# Side-chain replacements in a minibinder against a DinB-like protein

The target is a DinB-like domain-containing protein from unclassified Bacteroidota.

Target sequence: MMQLHFQTIILRDLQKLKDEINSYTNEATMWQPLPGTTNTGGNLALHLIGNLRHFIGAELGNSGYIREREAEFNSRNVPLATLNALLETCISEVTHAFYQLDPERMSAPFPKEIGGQTRETAFALLHLTGHLSYHLGQINYHRRYFNSQNS

Starting binder: SIEEILEEILEELKEEFKEIKDFEELKDLLRDALQELFRKFGDDESEDILYALAIFLSVAFEMVSEIGNPDEMEEFFEYFFDAVEEYFFYYQ

This is the structural model for those sequences.
């Protein structure tokens, strides 16, 4: 039961992420930093995808995904079609992981440290949910800024 | 039920949000709502409170994203998890 609630929230927010990356009026601005920052909407989207594919897809779902964290922040000008394909893969892997997740694992230790500490799987999923929401908000802000620059 | 308790807290939060003018006021509002959530689920073991916290967090970030900047979003993220860790350390 509880994992279905986390699944619902995470998949809803991944759909919001899909909507955000497809709502840039000028795709190139997705890869421009806001003044005084280094992160871009595109890099944050790659980061969220890599994060969830790693912690949920691979660690809970055994997808075999090998994370390249540096590439999440160093990539530039990834085509929107490629980004959408990566996101669809993430959604599929997250869905599969939750489908096969034994409810008893929710109280068991999560396979990896999150925030430098070992937590039960339910707490790890709460943290991943918050992390998704937090960066999604940053992407929304980035998009609103650059979309307002168009005339 | 748990859904009824959570719904009451969230409905009150959404009504009060209409009067919020800036992030500092939103921070106070979210803090108060989070503390009420902890109180209502007090002795409940982890699973119900974790579900309620996930729903609260989703609603809270919608509000924070509406009026906050990226640094304020990070500030709320850190505050939220500090409060959750304190709750579970102190009461569990």
């Amino acid at each position: 039961m509880m994992q279905l609630h986390f699944q619902t929230i995470i998949l809803r927010d991944l759909q919001k992420l899909k909507d955000e990356i497809n709502s840039y009026t000028n795709e190139a601005t997705m890869w421009q930093p806001l003044p005084g920052t280094t992160n871009t909407g595109g890099n944050l989207a790659l980061h969220l995808i890599g994060n969830l594919r790693h912690f949920i897809g691979a660690e809970l779902g055994n997808s075999g995904y090998i994370r390249e964290r540096e590439a999440e922040f160093n990539s530039r000008n990834v085509p929107l079609a490629t980004l959408n394909a990566l996101l669809e893969t993430c959604i599929s892997e997250v869905t599969h992981a939750f489908y096969q997740l034994d409810p008893e694992r929710m109280s068991a230790p999560f396979p990896k440290e999150i925030g430098g500490q070992t937590r039960e799987t339910a707490f790890a999923l709460l943290h991943l949910t918050g992390h998704l929401s937090y960066h999604l908000g940053q992407i929304n802000y980035h998009r609103r800024y650059f979309n307002s620059q168009n005339s | 039920s748990i859904e009824e308790i959570l719904e009451e807290i969230l409905e009150e939060l959404k009504e009060e949000f209409k009067e919020i003018k800036d992030f500092e006021e939103l921070k106070d509002l979210l803090r108060d709502a989070l503390q009420e959530l902890f109180r209502k689920f007090g002795d409940d073991e982890s699973e119900d409170i974790l579900y309620a916290l996930a729903i609260f967090l989703s609603v809270a970030f919608e509000m924070v994203s509406e009026i906050g900047n990226p640094d304020e979003m990070e500030e709320f993220f850190e505050y939220f998890f500090d409060a959750v860790e304190e709750y579970f350390f102190y009461y569990q």

Every structure and effect described here comes from computer prediction, not measurement.

## 1. A54L

Does predicted binding go down after the binder replacement A54L? No, it rises sharply. In the binder's third helix, A54 meets only target F6. Leucine also reaches target H5, I9, L126 and T129, probably filling space that alanine leaves empty. This mutant becomes the reference, the best design so far.

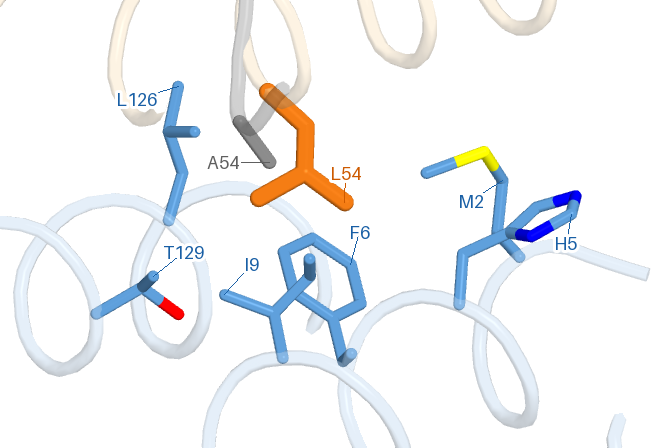
A54L beside target H5, F6, I9, L126 and T129, with the old side chain gray, the new one orange and target residues blue. Dashes in these pictures mark polar contacts in a single prediction; a bond that most other predictions lack is treated as absent in the text.

## 2. L54I and F77I

Do L54I and F77I leave predicted binding better or worse than the reference? Much worse, so neither is kept. No reliable bound arrangement emerges, leaving no new contacts to inspect. In the reference, F77 of the fourth helix lies against target H127, G130, H131 and Y134. Losing that ring may matter, but the two effects cannot be separated.

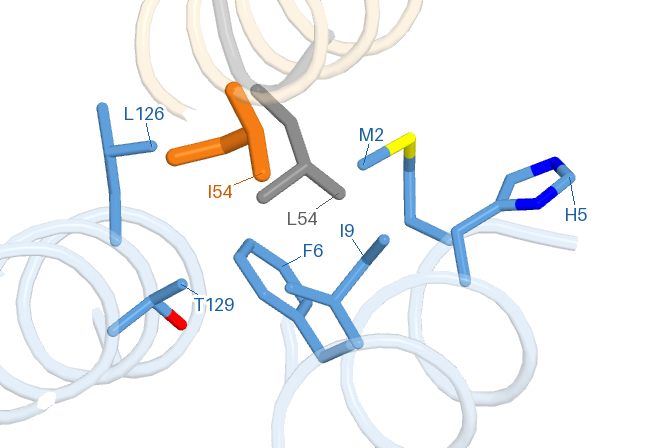
L54I laid onto the earlier pose, near target F6, I9 and L126.

## 3. L50Y and F81M

What do L50Y and F81M do to the modelled complex? They strengthen it. In the third helix, tyrosine keeps leucine's contacts with target M2, F123 and L126, adds A122 and hydrogen-bonds to E120. In the fourth, M81 retains target H127 and trades L126 and G130 for F123. Either replacement could be responsible, and both enter the reference.

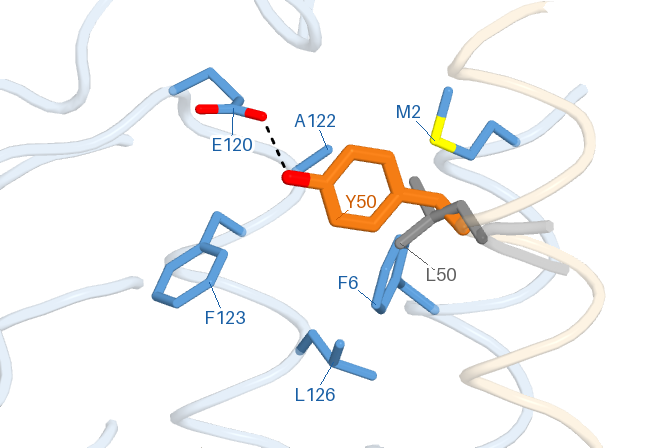
L50Y among target M2, E120, A122, F123 and L126.

## 4. Y50I and N69S

Is the mutant with Y50I and N69S predicted to bind worse than the reference? Yes, worse. I50 touches only target M2 and F6, giving up the E120 hydrogen bond and the neighboring packing. In a binder loop, S69 merely grazes target Y141, where asparagine rested. Either loss could contribute, and the reference stays.

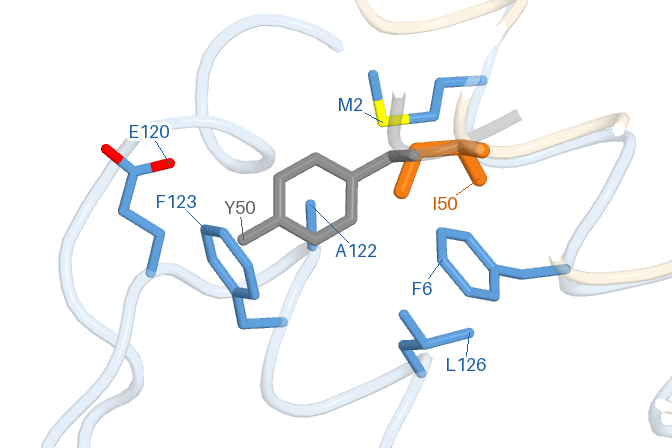
Y50I near target M2, F6, E120 and F123.

## 5. L54V

Suppose L54V were present: would we expect a poorer binder? No, one about as good. Valine loses target H5 but keeps F6, I9 and T129 and picks up L126, so a smaller hydrophobic side chain seems sufficient. The reference retains leucine.

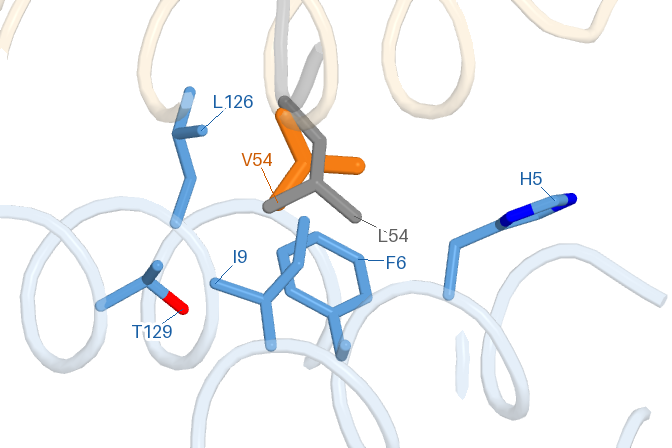
L54V beside target H5, F6, I9, L126 and T129.

## 6. F77W

Say we introduce F77W: gain, loss or no real change in predicted binding? No real change. Tryptophan covers the same target residues as phenylalanine: H127, G130, H131 and Y134. The surface apparently accommodates a larger ring without rewarding it, and F77 stays.

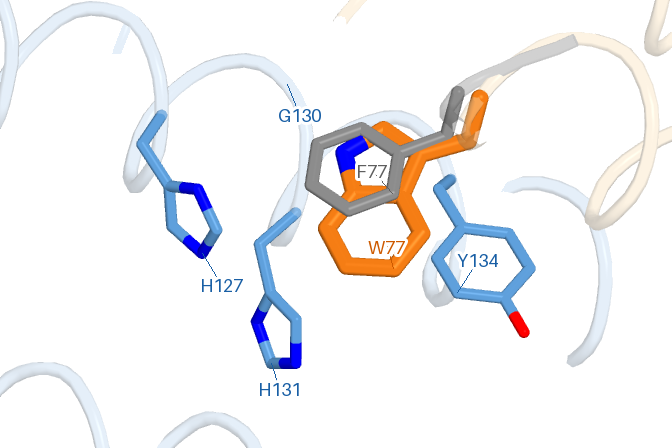
F77W against target H127, G130, H131 and Y134.

## 7. M73S and F80I

After M73S and F80I, does predicted binding fall? No, it stays level. In the fourth helix, M73 lies against target G137, Q138 and Y141, and F80 against L126; neither replacement keeps a lasting contact. Binder L54 and L57 now meet target L126, which may compensate, though the contacts do not fully explain the tolerance. The reference is unchanged.

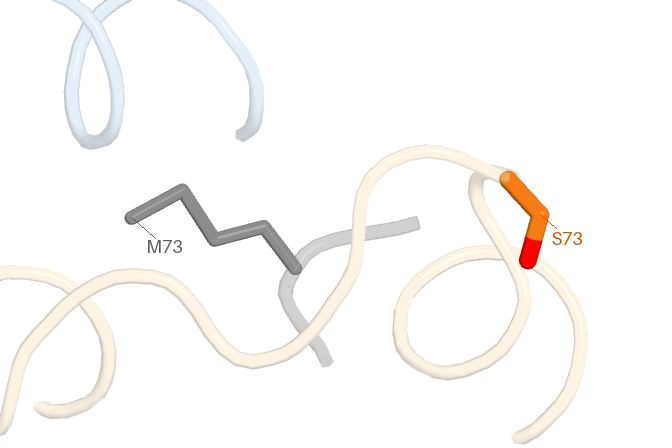
M73S with the old binder laid onto the new pose and no target residue near enough to draw.

## 8. L54Y

Is the binder expected to do better or worse with L54Y? Far worse, and leucine stays. Tyrosine hydrogen-bonds to target R12 but loses H5 and F6. Meanwhile binder S58 loses its own bond to R12, and binder L57 leaves target T129 and G130. The ring is probably too bulky here, unsettling its neighbors.

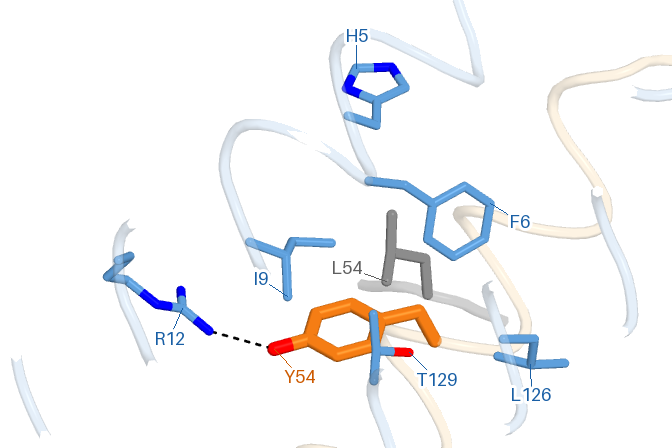
L54Y near target H5, F6, I9, R12 and T129.

## 9. F23Y and F61Q

How do F23Y and F61Q affect the complex's predicted strength? They increase it, and both join the reference. In the third helix, F61 rests against target S133 and Y134. Glutamine instead lies along G130 and S133, its amide hydrogen-bonding to S133 and the G130 backbone. Position 23, in the second helix, makes no lasting target contact either way, so Q61 is the likelier cause, although it is not tested alone.

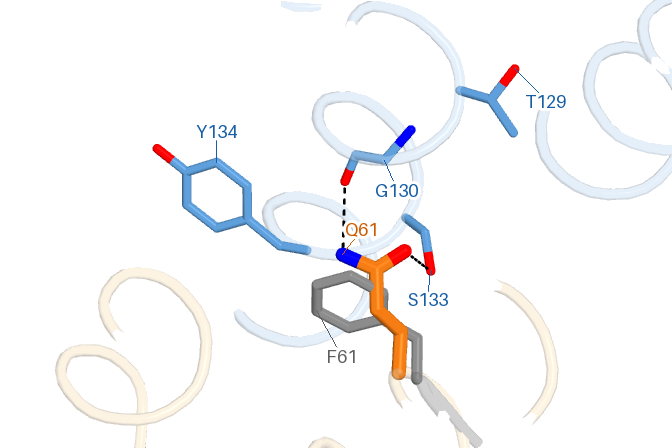
F61Q beside target G130, S133 and Y134.

## 10. S65H and E85S

Does the mutant with S65H and E85S fall behind the reference in predicted binding? No, they are comparable. In the third helix, S65 only brushes the target, whereas histidine contacts S133 and G137 and hydrogen-bonds to the S133 backbone. However, binder Q61 loses its packing against S133. In the fourth helix, S85, like glutamate, bonds to target Q117 and touches F123. Gains and losses may cancel, and neither replacement is kept.

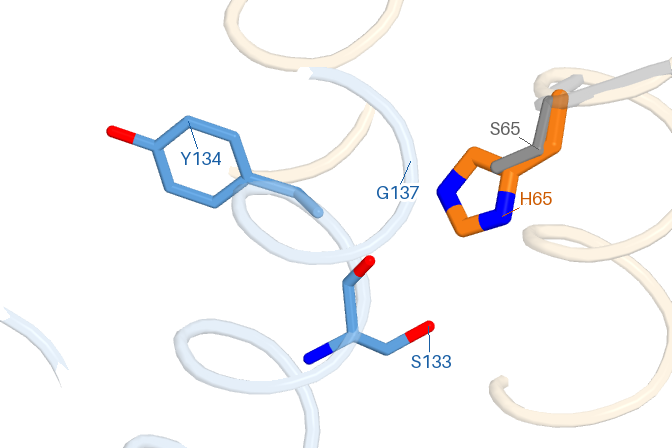
S65H near target S133, Y134 and G137.

## 11. Y50H and Q61Y

With Y50H and Q61Y, would we expect a poorer binder? Yes, a much poorer one, and the pair is dropped. The complex cannot be modelled reliably. Both replacements alter residues that hydrogen-bond to the target, Y50 to E120 and Q61 to G130 and S133, but their separate costs are unknown.

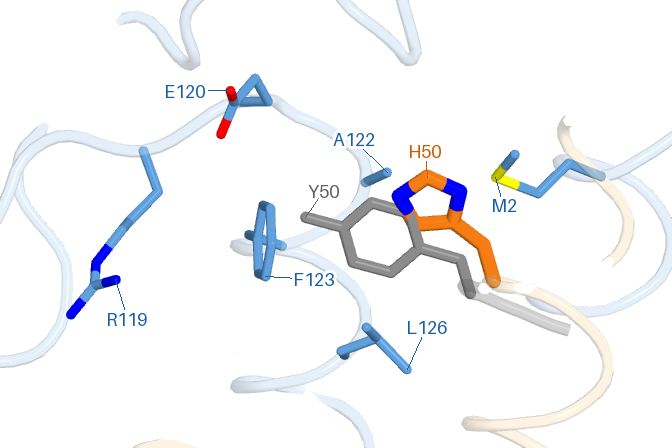
Y50H near target M2, E120, F123 and L126.

## 12. Y50L and L54V

Say we combine Y50L and L54V: does predicted binding gain, lose or hold? It loses, so the reference stands. L50 keeps only target M2 and F123, without the E120 bond, while V54 loses H5 and T129. Since L54V alone is tolerated in an earlier reference, removing tyrosine is the likelier cause.

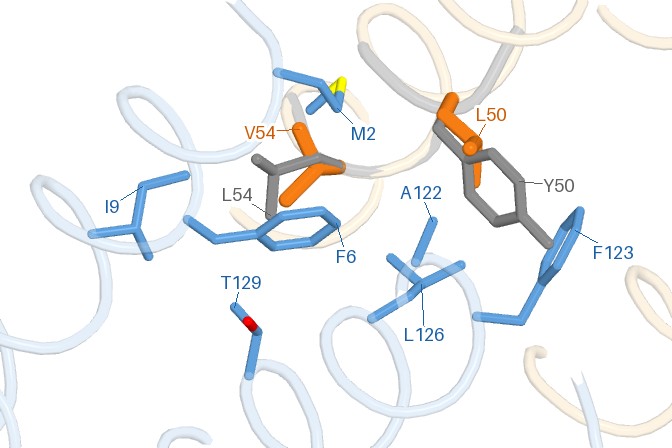
Y50L and L54V among target M2, F6, I9, F123 and L126.

## 13. E47D and Y50I

Does predicted binding drop after E47D and Y50I? Yes, it drops, and neither is kept. In the third helix, D47 touches target M2 just as glutamate does. I50 contacts target M2, F6, A122 and F123 but misses E120 and L126. This again suggests that hydrophobic contact alone cannot match tyrosine's reach and hydroxyl.

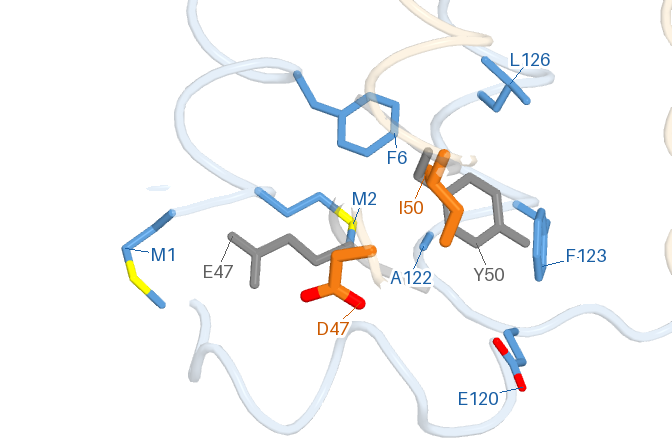
E47D and Y50I near target M2, F6, E120 and F123.

## 14. Q35N and S58D

Do Q35N and S58D make predicted binding better or worse? Neither; it looks about equal, and the reference remains. Position 35, in the second helix, has no lasting target contact before or after. In the third helix, D58 touches target I9 and turns serine's hydrogen bond with R12 into a salt bridge. It also approaches target D13, whose like charge may offset the benefit.

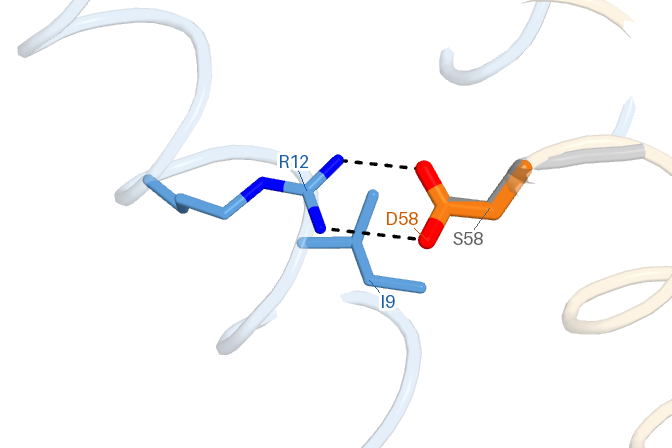
S58D beside target I9 and R12.

## 15. L54K and F80W

What do L54K and F80W do to the modelled complex? They weaken it greatly and are discarded. No dependable binding position is found. Lysine would put a charge beside hydrophobic target F6, I9 and L126, and tryptophan might crowd L126, which F80 touches. Either explanation is conjecture.

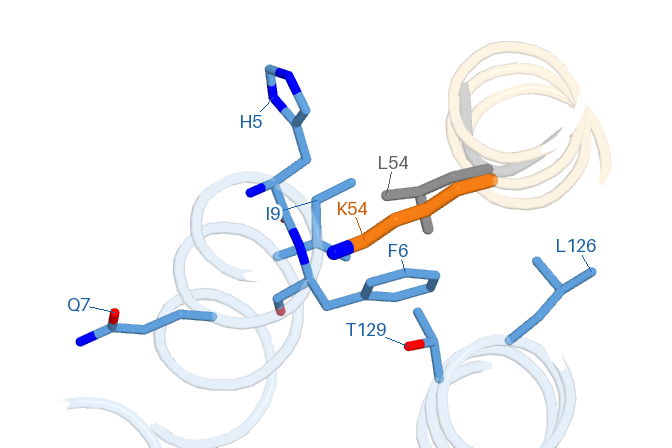
L54K laid onto the earlier pose, near target F6, I9 and L126.

## 16. M73W

Is the M73W mutant predicted to bind worse than the reference? Yes, far worse, so methionine stays. Tryptophan keeps target Y134 and hydrogen-bonds to S133 but loses G137, Q138 and Y141. Farther away, binder L53, L57 and S58 lose contacts too. Because shrinking this residue is tolerated in mutant 7, excess bulk shifting the interface seems the likeliest explanation.

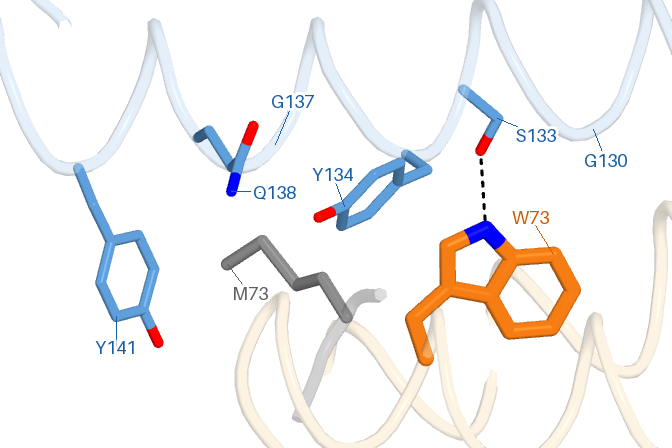
M73W among target S133, Y134, G137, Q138 and Y141.

## What the predictions favor

The best design is mutant 9, which carries F23Y, L50Y, A54L, F61Q and F81M. It has a confidently modelled interface and far better predicted binding than the start.

Final binder: SIEEILEEILEELKEEFKEIKDYEELKDLLRDALQELFRKFGDDESEDIYYALLIFLSVAQEMVSEIGNPDEMEEFFEYFMDAVEEYFFYYQ

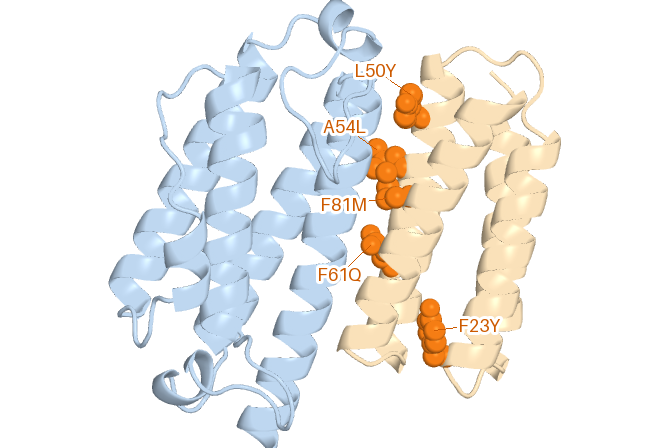
The final complex, with the target pale blue, the binder pale orange and side chains that differ from the start as orange spheres.

The binder's third and fourth helices carry the interface. The clearest predicted preference is for a medium-sized hydrophobic residue, leucine or valine, at binder position 54, facing target F6, I9 and L126. With evidence only from paired replacements, the predictions also favor tyrosine at 50, lying against target F123 and bonding to E120, and glutamine at 61, bonding to target G130 and S133. Either phenylalanine or tryptophan suits position 77, against target H127 and Y134, and methionine fits at 81, beside target F123.

The predictions argue against alanine or tyrosine at binder position 54, tryptophan at 73 and, less certainly, a charge at 54 or the loss of Y50. A new hydrogen bond or salt bridge is no guarantee of improvement: this target appears to reward polar contacts only when the surrounding fit is preserved.